# Side-chain replacements in a minibinder against CqsS

The target is the CAI-1 autoinducer sensor kinase/phosphatase CqsS from Bacteroidota.

Target sequence: MENTILKGKKILIVEDDLPSRLYLNKILEKTGAILINAGDGGEAVIMAEKNPDIALILLDIQLPGLNGYAAATKIKKSGHKGKIVAQTAYSLADDLEKIRSSDFDDYIIKPIYPDQLIEKISTIIAKANLVI

Starting minibinder sequence: MRERILRVLEDMVEHPDLEEYAEEARRRLKEIVDGVTDEEMEEIFEELSDKYPGPEGFFRAYQAFKVLVEAVEEFRERARRRQ

Predicted starting complex, target first:
């Protein structure tokens, strides 16, 4: 079954780790999404500014340099309309509440499974499109 | 080199307990990852993921690939210290 909701959508993947980056790119490339990569929080801010039409930013909370929380704040402050989804290893209630009270629009808990990622991202983008 | 690396990763993916075999995979890789480039690692991941295409198989291929990347990084770090 082909996923058409993501076709042509720009997705920014923010990941400093080679295997995670290749894994996420390979999961999403078959959706027809346009994939943009950043290796740290500072680069993520730059790429978001250069690409205001990015629909979704998949952002690792633990990044070298500018961490994921700070990157999300800077991107939102710039007025970027893309949805920012946190990647987190933390599943405890207090840790998740911190993410919910931050500038992230949603989160996905590691380990990230292919079907779960595609479904989560598709749902977020679909909800954004339903605003009339 | 590529063929030997792929055999180790395939053994890990096909092992009933992937995490249990990971230490053996690390030991086997330590001796054979000399000179492996980032481009070769990407090609290895493509081939491994193509062999195990279902969602579970692909996730296991990714886990095995992480072990390869760690082994290559450890080798590169040791080589730098000798200089």
């Amino acid at each position: 079954m082909e996923n058409t909701i993501l076709k042509g959508k720009k997705i920014l993947i923010v990941e400093d780790d080679l295997p995670s980056r290749l894994y996420l790119n390979k999961i999403l490339e078959k959706t027809g999404a346009i994939l943009i990569n950043a290796g740290d929080g500072g680069e993520a801010v730059i790429m978001a500014e250069k690409n205001p039409d990015i629909a979704l930013i998949l952002l690792d909370i633990q990044l070298p340099g500018l961490n994921g929380y700070a990157a999300a704040t800077k991107i939102k402050k710039s007025g970027h309309k893309g949805k920012i989804v946190a990647q987190t290893a933390y599943s405890l209630a207090d840790d998740l509440e911190k993410i919910r009270s931050s500038d992230f629009d949603d989160y996905i808990i590691k380990p990230i499974y292919p079907d779960q990622l595609i479904e989560k991202i598709s749902t977020i983008i679909a909800k954004a499109n339903l605003v009339i | 080199m590529r063929e030997r690396i792929l055999r180790v990763l395939e053994d890990m993916v096909e092992h009933p307990d992937l995490e249990e075999y990971a230490e053996e995979a690390r030991r086997r890789l330590k001796e054979i990852v000399d000179g492996v480039t980032d481009e070769e690692m990407e090609e290895i991941f493509e081939e491994l993921s193509d062999k195990y295409p279902g969602p579970e198989g692909f996730f296991r291929a990714y886990q095995a690939f992480k072990v390869l990347v760690e082994a290559v990084e450890e080798f590169r770090e040791r080589a730098r210290r000798r200089q």

All structures and outcomes here are computed predictions of the interface, not measurements.

## The surface from target Pro19 to Lys26

The first trial changes binder Tyr62 to Val, and the predicted effect is strongly detrimental. In the starting design, this helix 4 tyrosine lies against target Pro19, Ser20 and Tyr23 and forms a hydrogen bond with Ser20. The valine variant cannot be placed reliably on the target. Valine lacks both the ring and the hydroxyl, so it probably gives up packing and polar contact together.

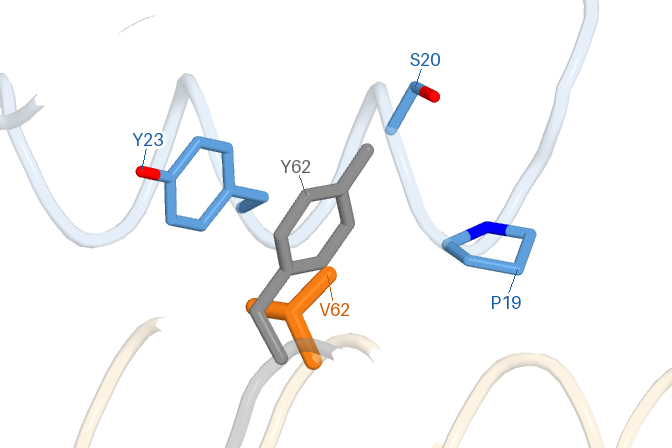
Binder Tyr62 to Val, with the old side chain in gray, the new one in orange, and target Pro19, Ser20 and Tyr23 in blue. Throughout, dashed lines are the polar contacts of just the one model drawn; the text goes by what most predictions agree on, which may be fewer bonds.

Changing binder Phe65 to Arg leaves the modelled binder about as sticky toward the target as before. The helix 4 phenylalanine covers target Pro19 and Leu22, whereas arginine finds no lasting partner and the binder shifts. Binder Glu42 and Phe45 leave target Leu22, and Phe45 also leaves Tyr23. In possible compensation, binder Ser49 gains a hydrogen bond to target Lys26, and binder Pro55 meets target Tyr23 and Pro111. The replacement is not kept.

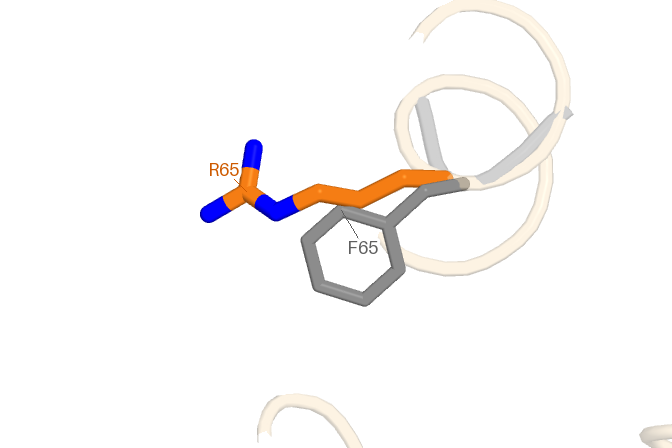
Binder Phe65 to Arg, with the old binder laid onto the new pose.

In the predictions, changing binder Ser49 to Gln appears to compromise binding severely. Serine sits on helix 3 against target Lys26, and with glutamine no dependable binding arrangement emerges. The longer side chain may not fit where the two proteins approach so closely.

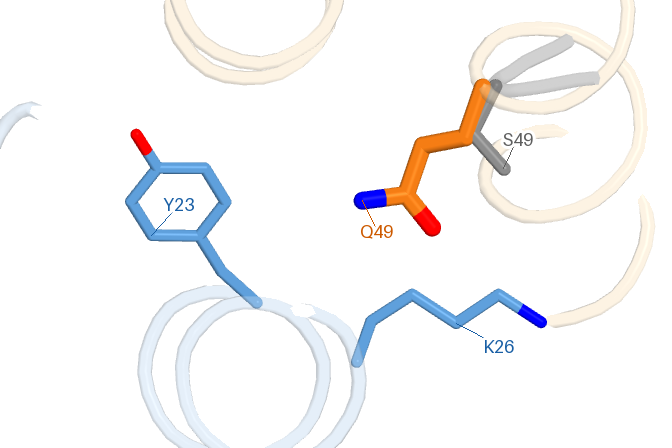
Binder Ser49 to Gln, beside target Tyr23 and Lys26.

Against the best design so far, still the starting sequence, binder Lys66 to Ile likely ties on predicted binding. Both side chains rest on target Pro19 from helix 4. The hydrocarbon part of lysine may already supply what isoleucine offers to the proline ring, and Lys66 stays.

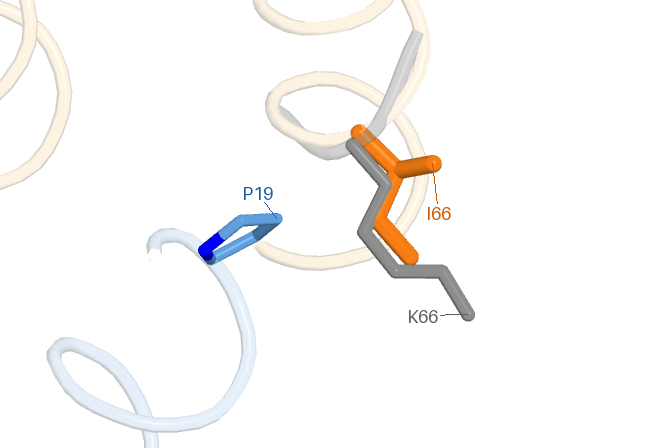
Binder Lys66 to Ile, with target Pro19.

For binder Phe45 to Ile, the computed effect is detrimental. From helix 3, the phenylalanine spans target Leu22, Tyr23 and Lys26, while the position of the isoleucine variant is uncertain. Isoleucine is also hydrophobic, so the loss suggests that the ring's reach or flat shape matters.

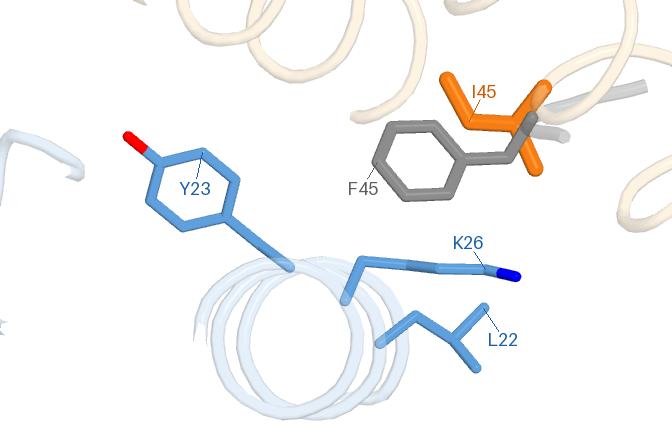
Binder Phe45 to Ile, facing target Leu22, Tyr23 and Lys26.

Changing binder Tyr62 to Arg is expected to make the binder far less sticky. The tyrosine's contacts with target Pro19, Ser20 and Tyr23 give way to a complex too uncertain to interpret. Arginine is long and can donate hydrogen bonds, but a flexible, charged chain is presumably a poor substitute for a rigid ring against proline and tyrosine.

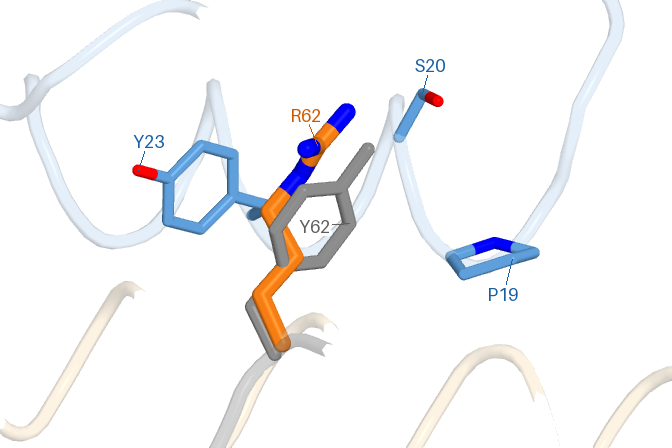
Binder Tyr62 to Arg, laid onto the earlier design's pose, with target Pro19, Ser20 and Tyr23.

As modelled, binder Phe45 to Leu appears to weaken binding. The variant has no trustworthy placement to compare with the ring's fit across target Leu22, Tyr23 and Lys26. Two differently branched aliphatic residues now fall short here, which points to a need for a larger or aromatic surface.

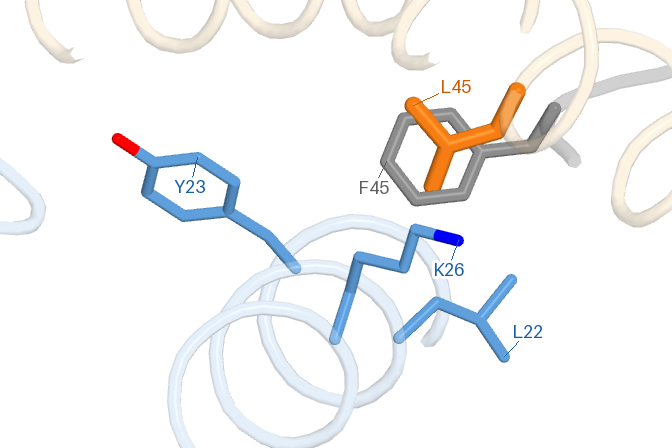
Binder Phe45 to Leu, with target Leu22, Tyr23 and Lys26.

Compared with the best design so far, binder Tyr62 to Ile likely loses on predicted binding by a wide margin. Again, no reliable arrangement succeeds the tyrosine's packing on target Pro19, Ser20 and Tyr23. All three replacements at this position remove both the ring and the hydroxyl that bonds to Ser20, so their contributions cannot be separated. The starting design remains unchanged.

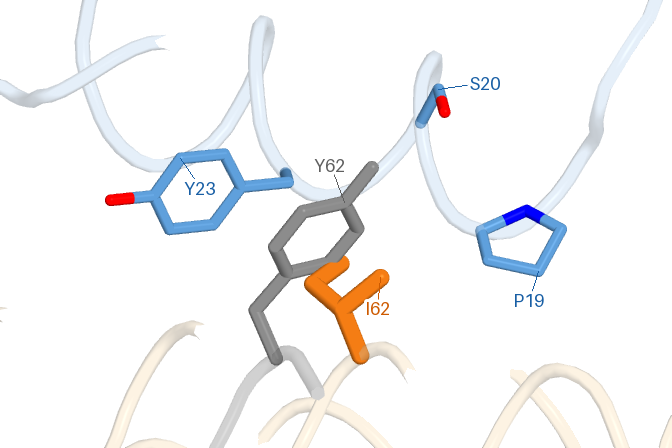
Binder Tyr62 to Ile, beside target Pro19, Ser20 and Tyr23.

## The hydrophobic patch at target Leu18, Pro19 and Leu22

The next trial changes binder Met41 to Ile, and the predicted effect is beneficial. Both residues only graze target Leu18 from helix 3, and elsewhere binder Glu46 stops packing against target Lys26. These contacts do not explain the gain. Ile41 is carried forward into the best design so far.

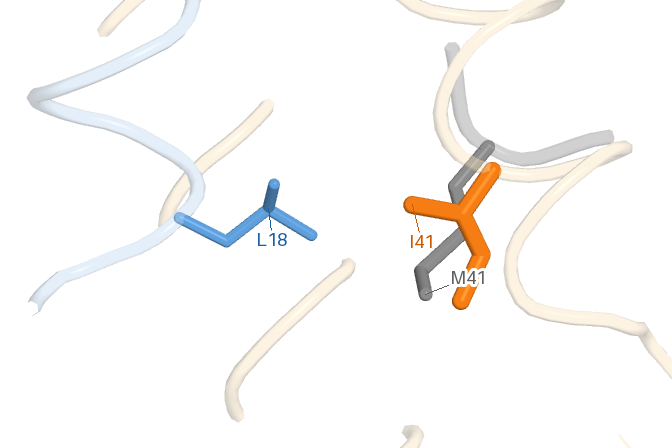
Binder Met41 to Ile, near target Leu18.

On that background, binder Phe65 to Leu renders the modelled binder stickier toward the target. Leucine keeps the phenylalanine's contacts with target Pro19 and Leu22. Binder Asp38 and Ile41 now settle against target Leu18, and binder Glu46 regains its packing with target Lys26. A smaller hydrophobic residue may let helix 3 sit closer while still covering the patch that arginine leaves. Leu65 is retained alongside Ile41.

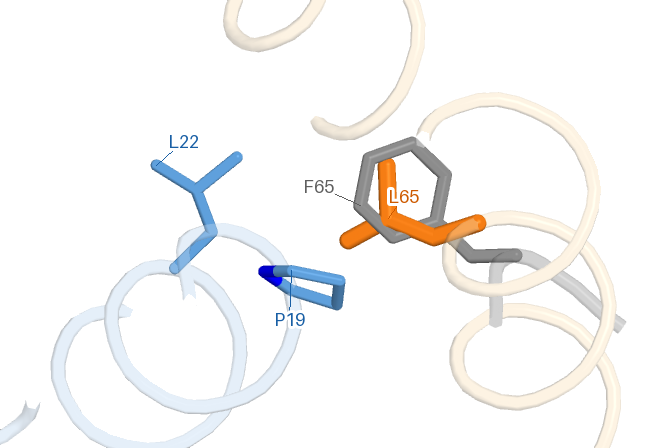
Binder Phe65 to Leu, with target Pro19 and Leu22.

## The site between target Tyr23 and Pro114

In the predictions, binder Phe58 to Leu appears to boost binding greatly. From helix 4, both residues contact target Tyr23, Lys26, Ile27 and Pro114. Nearby, binder Ser49 picks up packing with target Lys26 as binder Glu46 loses it, and binder Pro55 meets target Pro114 and Asp115. Leucine may fit this largely nonpolar site more snugly, although some of the added contacts also occur in the starting design and only partly explain so large a gain. Leu58 joins Ile41 and Leu65 in the best design so far.

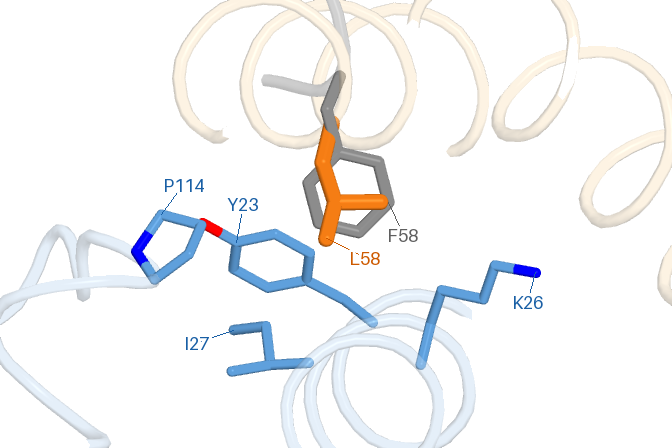
Binder Phe58 to Leu, among target Tyr23, Lys26, Ile27 and Pro114.

## The later turns of binder helix 4

Against that design, binder Arg78 to Glu likely ties on computed binding. Neither residue makes a persistent contact with the target, which probably explains why even a reversal of charge matters so little. Arg78 stays.

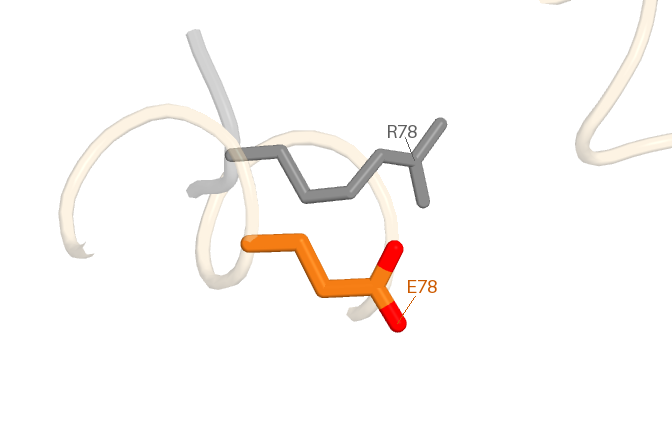
Binder Arg78 to Glu, with no target residue close enough to be drawn.

For binder Ala71 to Leu, the predicted effect is inconsequential. Neither side chain engages the target steadily, so the added hydrophobic bulk seems to have nothing there to cover. Binder Leu58 loses its contact with target Pro114 at no evident cost. The replacement is not carried forward.

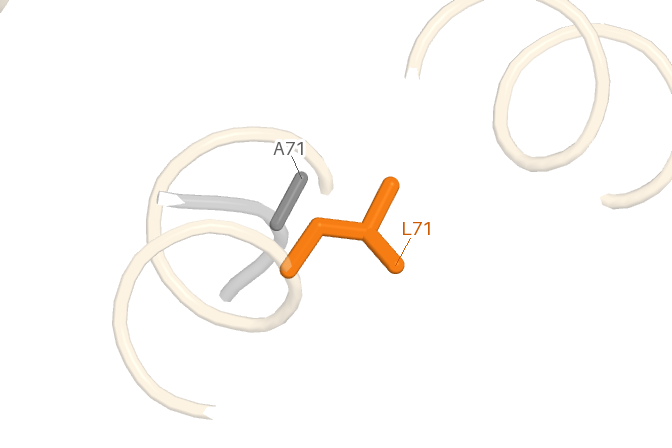
A close view of binder Ala71 to Leu.

## Target Lys26 and the loop from Pro111 to Tyr113

Changing binder Asp50 to Gln is expected to leave the binder about equally sticky. The helix 3 aspartate forms a salt bridge with target Lys26, while neutral glutamine holds no steady contact. The bridge may add little because water competes for such charges, or because binder Glu46 pairs with the same lysine. Asp50 is kept.

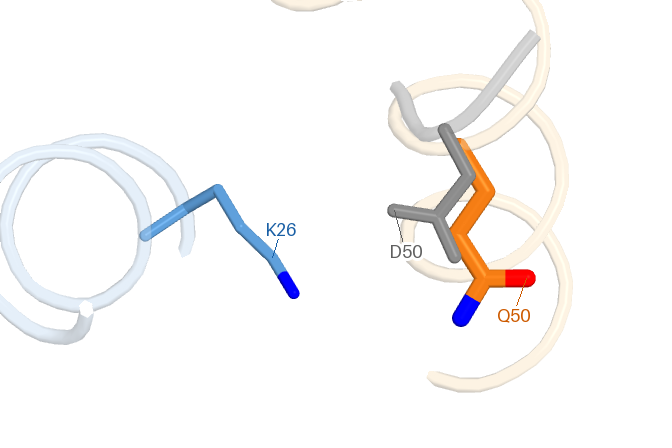
Binder Asp50 to Gln, near target Lys26.

As modelled, binder Phe59 to Asp appears to compromise binding. The phenylalanine extends from helix 4 onto Pro111 and Tyr113 in the target loop, but aspartate only brushes target Tyr23. Binder Pro55 also loses target Asp115, and binder Leu58 loses target Pro114. A short, charged side chain probably cannot cover the loop's rings, loosening this side of the interface. Phe59 stays.

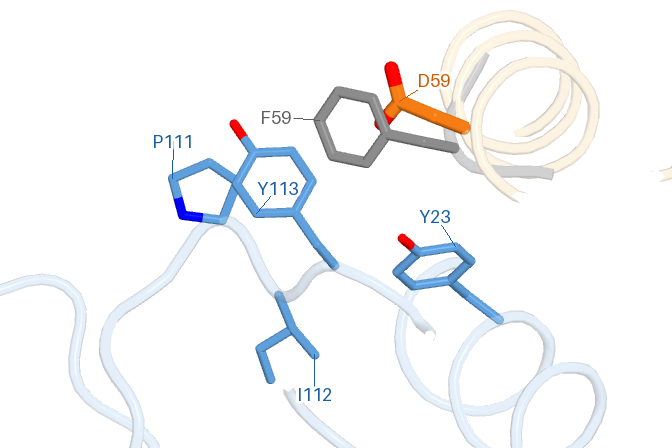
Binder Phe59 to Asp, with target Tyr23, Pro111, Ile112 and Tyr113.

Relative to the best design so far, binder Ser49 to Val likely draws level on predicted binding. Valine touches target Lys26 as serine does, although the salt bridge from binder Asp50 to that lysine disappears. Together with the glutamine result on the starting design, this suggests that compactness matters more here than the serine hydroxyl. Ser49 is retained.

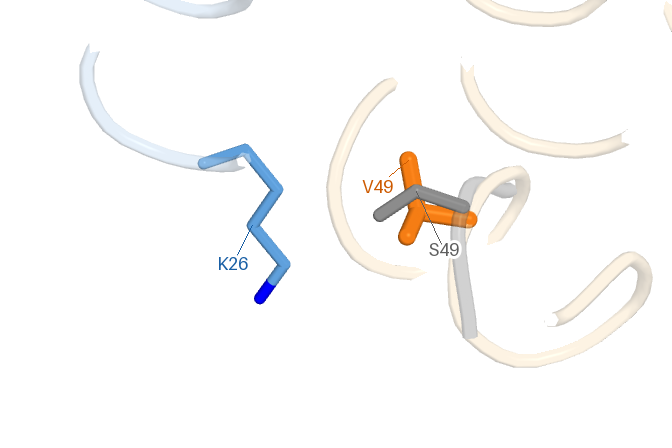
Binder Ser49 to Val, beside target Lys26.

For binder Asp50 to Tyr, the computed effect is negligible. The salt bridge to target Lys26 is lost, the ring finds no lasting target partner, and binder Leu58 slips away from target Pro114. As with glutamine, the charge at this position seems dispensable, and the replacement is not adopted.

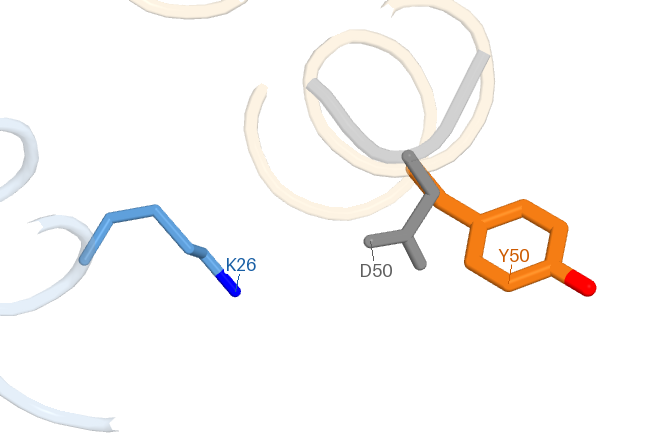
Binder Asp50 to Tyr, near target Lys26.

## The interface as a whole

The best design overall combines Met41 to Ile, Phe58 to Leu and Phe65 to Leu. It is predicted to bind far better than the starting design, and its interface is modelled with confidence.

Final minibinder sequence: MRERILRVLEDMVEHPDLEEYAEEARRRLKEIVDGVTDEEIEEIFEELSDKYPGPEGLFRAYQALKVLVEAVEEFRERARRRQ

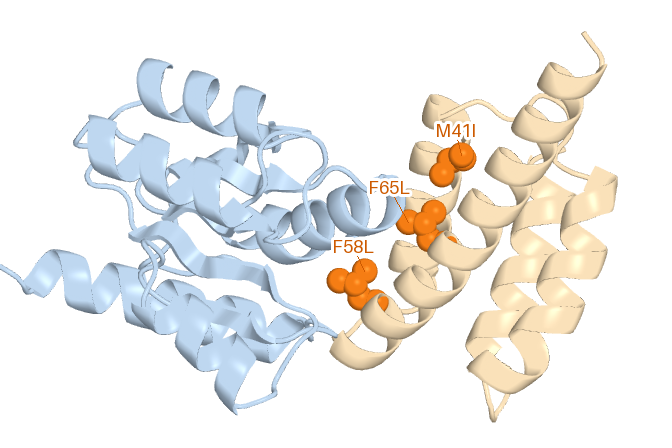
The whole final complex, with the target in pale blue, the binder in pale orange, and the side chains that differ from the start as orange spheres.

The predictions favor a mostly hydrophobic face on binder helices 3 and 4, carried by three aromatic residues. Binder Tyr62 covers target Pro19, Ser20 and Tyr23 and hydrogen bonds to Ser20. Binder Phe45 spans target Leu22, Tyr23 and Lys26, and binder Phe59 lies on target Pro111 and Tyr113.

Around these rings, aliphatic side chains fare best among those tried. Leucine is preferred to phenylalanine at binder position 65 and especially at 58, and isoleucine is preferred to methionine at 41. Binder position 49 suits a compact residue such as serine or valine. The replacements at binder positions 50, 66, 71 and 78 make little predicted difference, even when they remove a salt bridge.

The predictions argue against valine, isoleucine or arginine at binder position 62, leucine or isoleucine at 45, aspartate at 59 and glutamine at 49. Hydrophobicity alone is an incomplete guide, since the same change from phenylalanine to leucine improves predicted binding at positions 58 and 65 and weakens it at 45.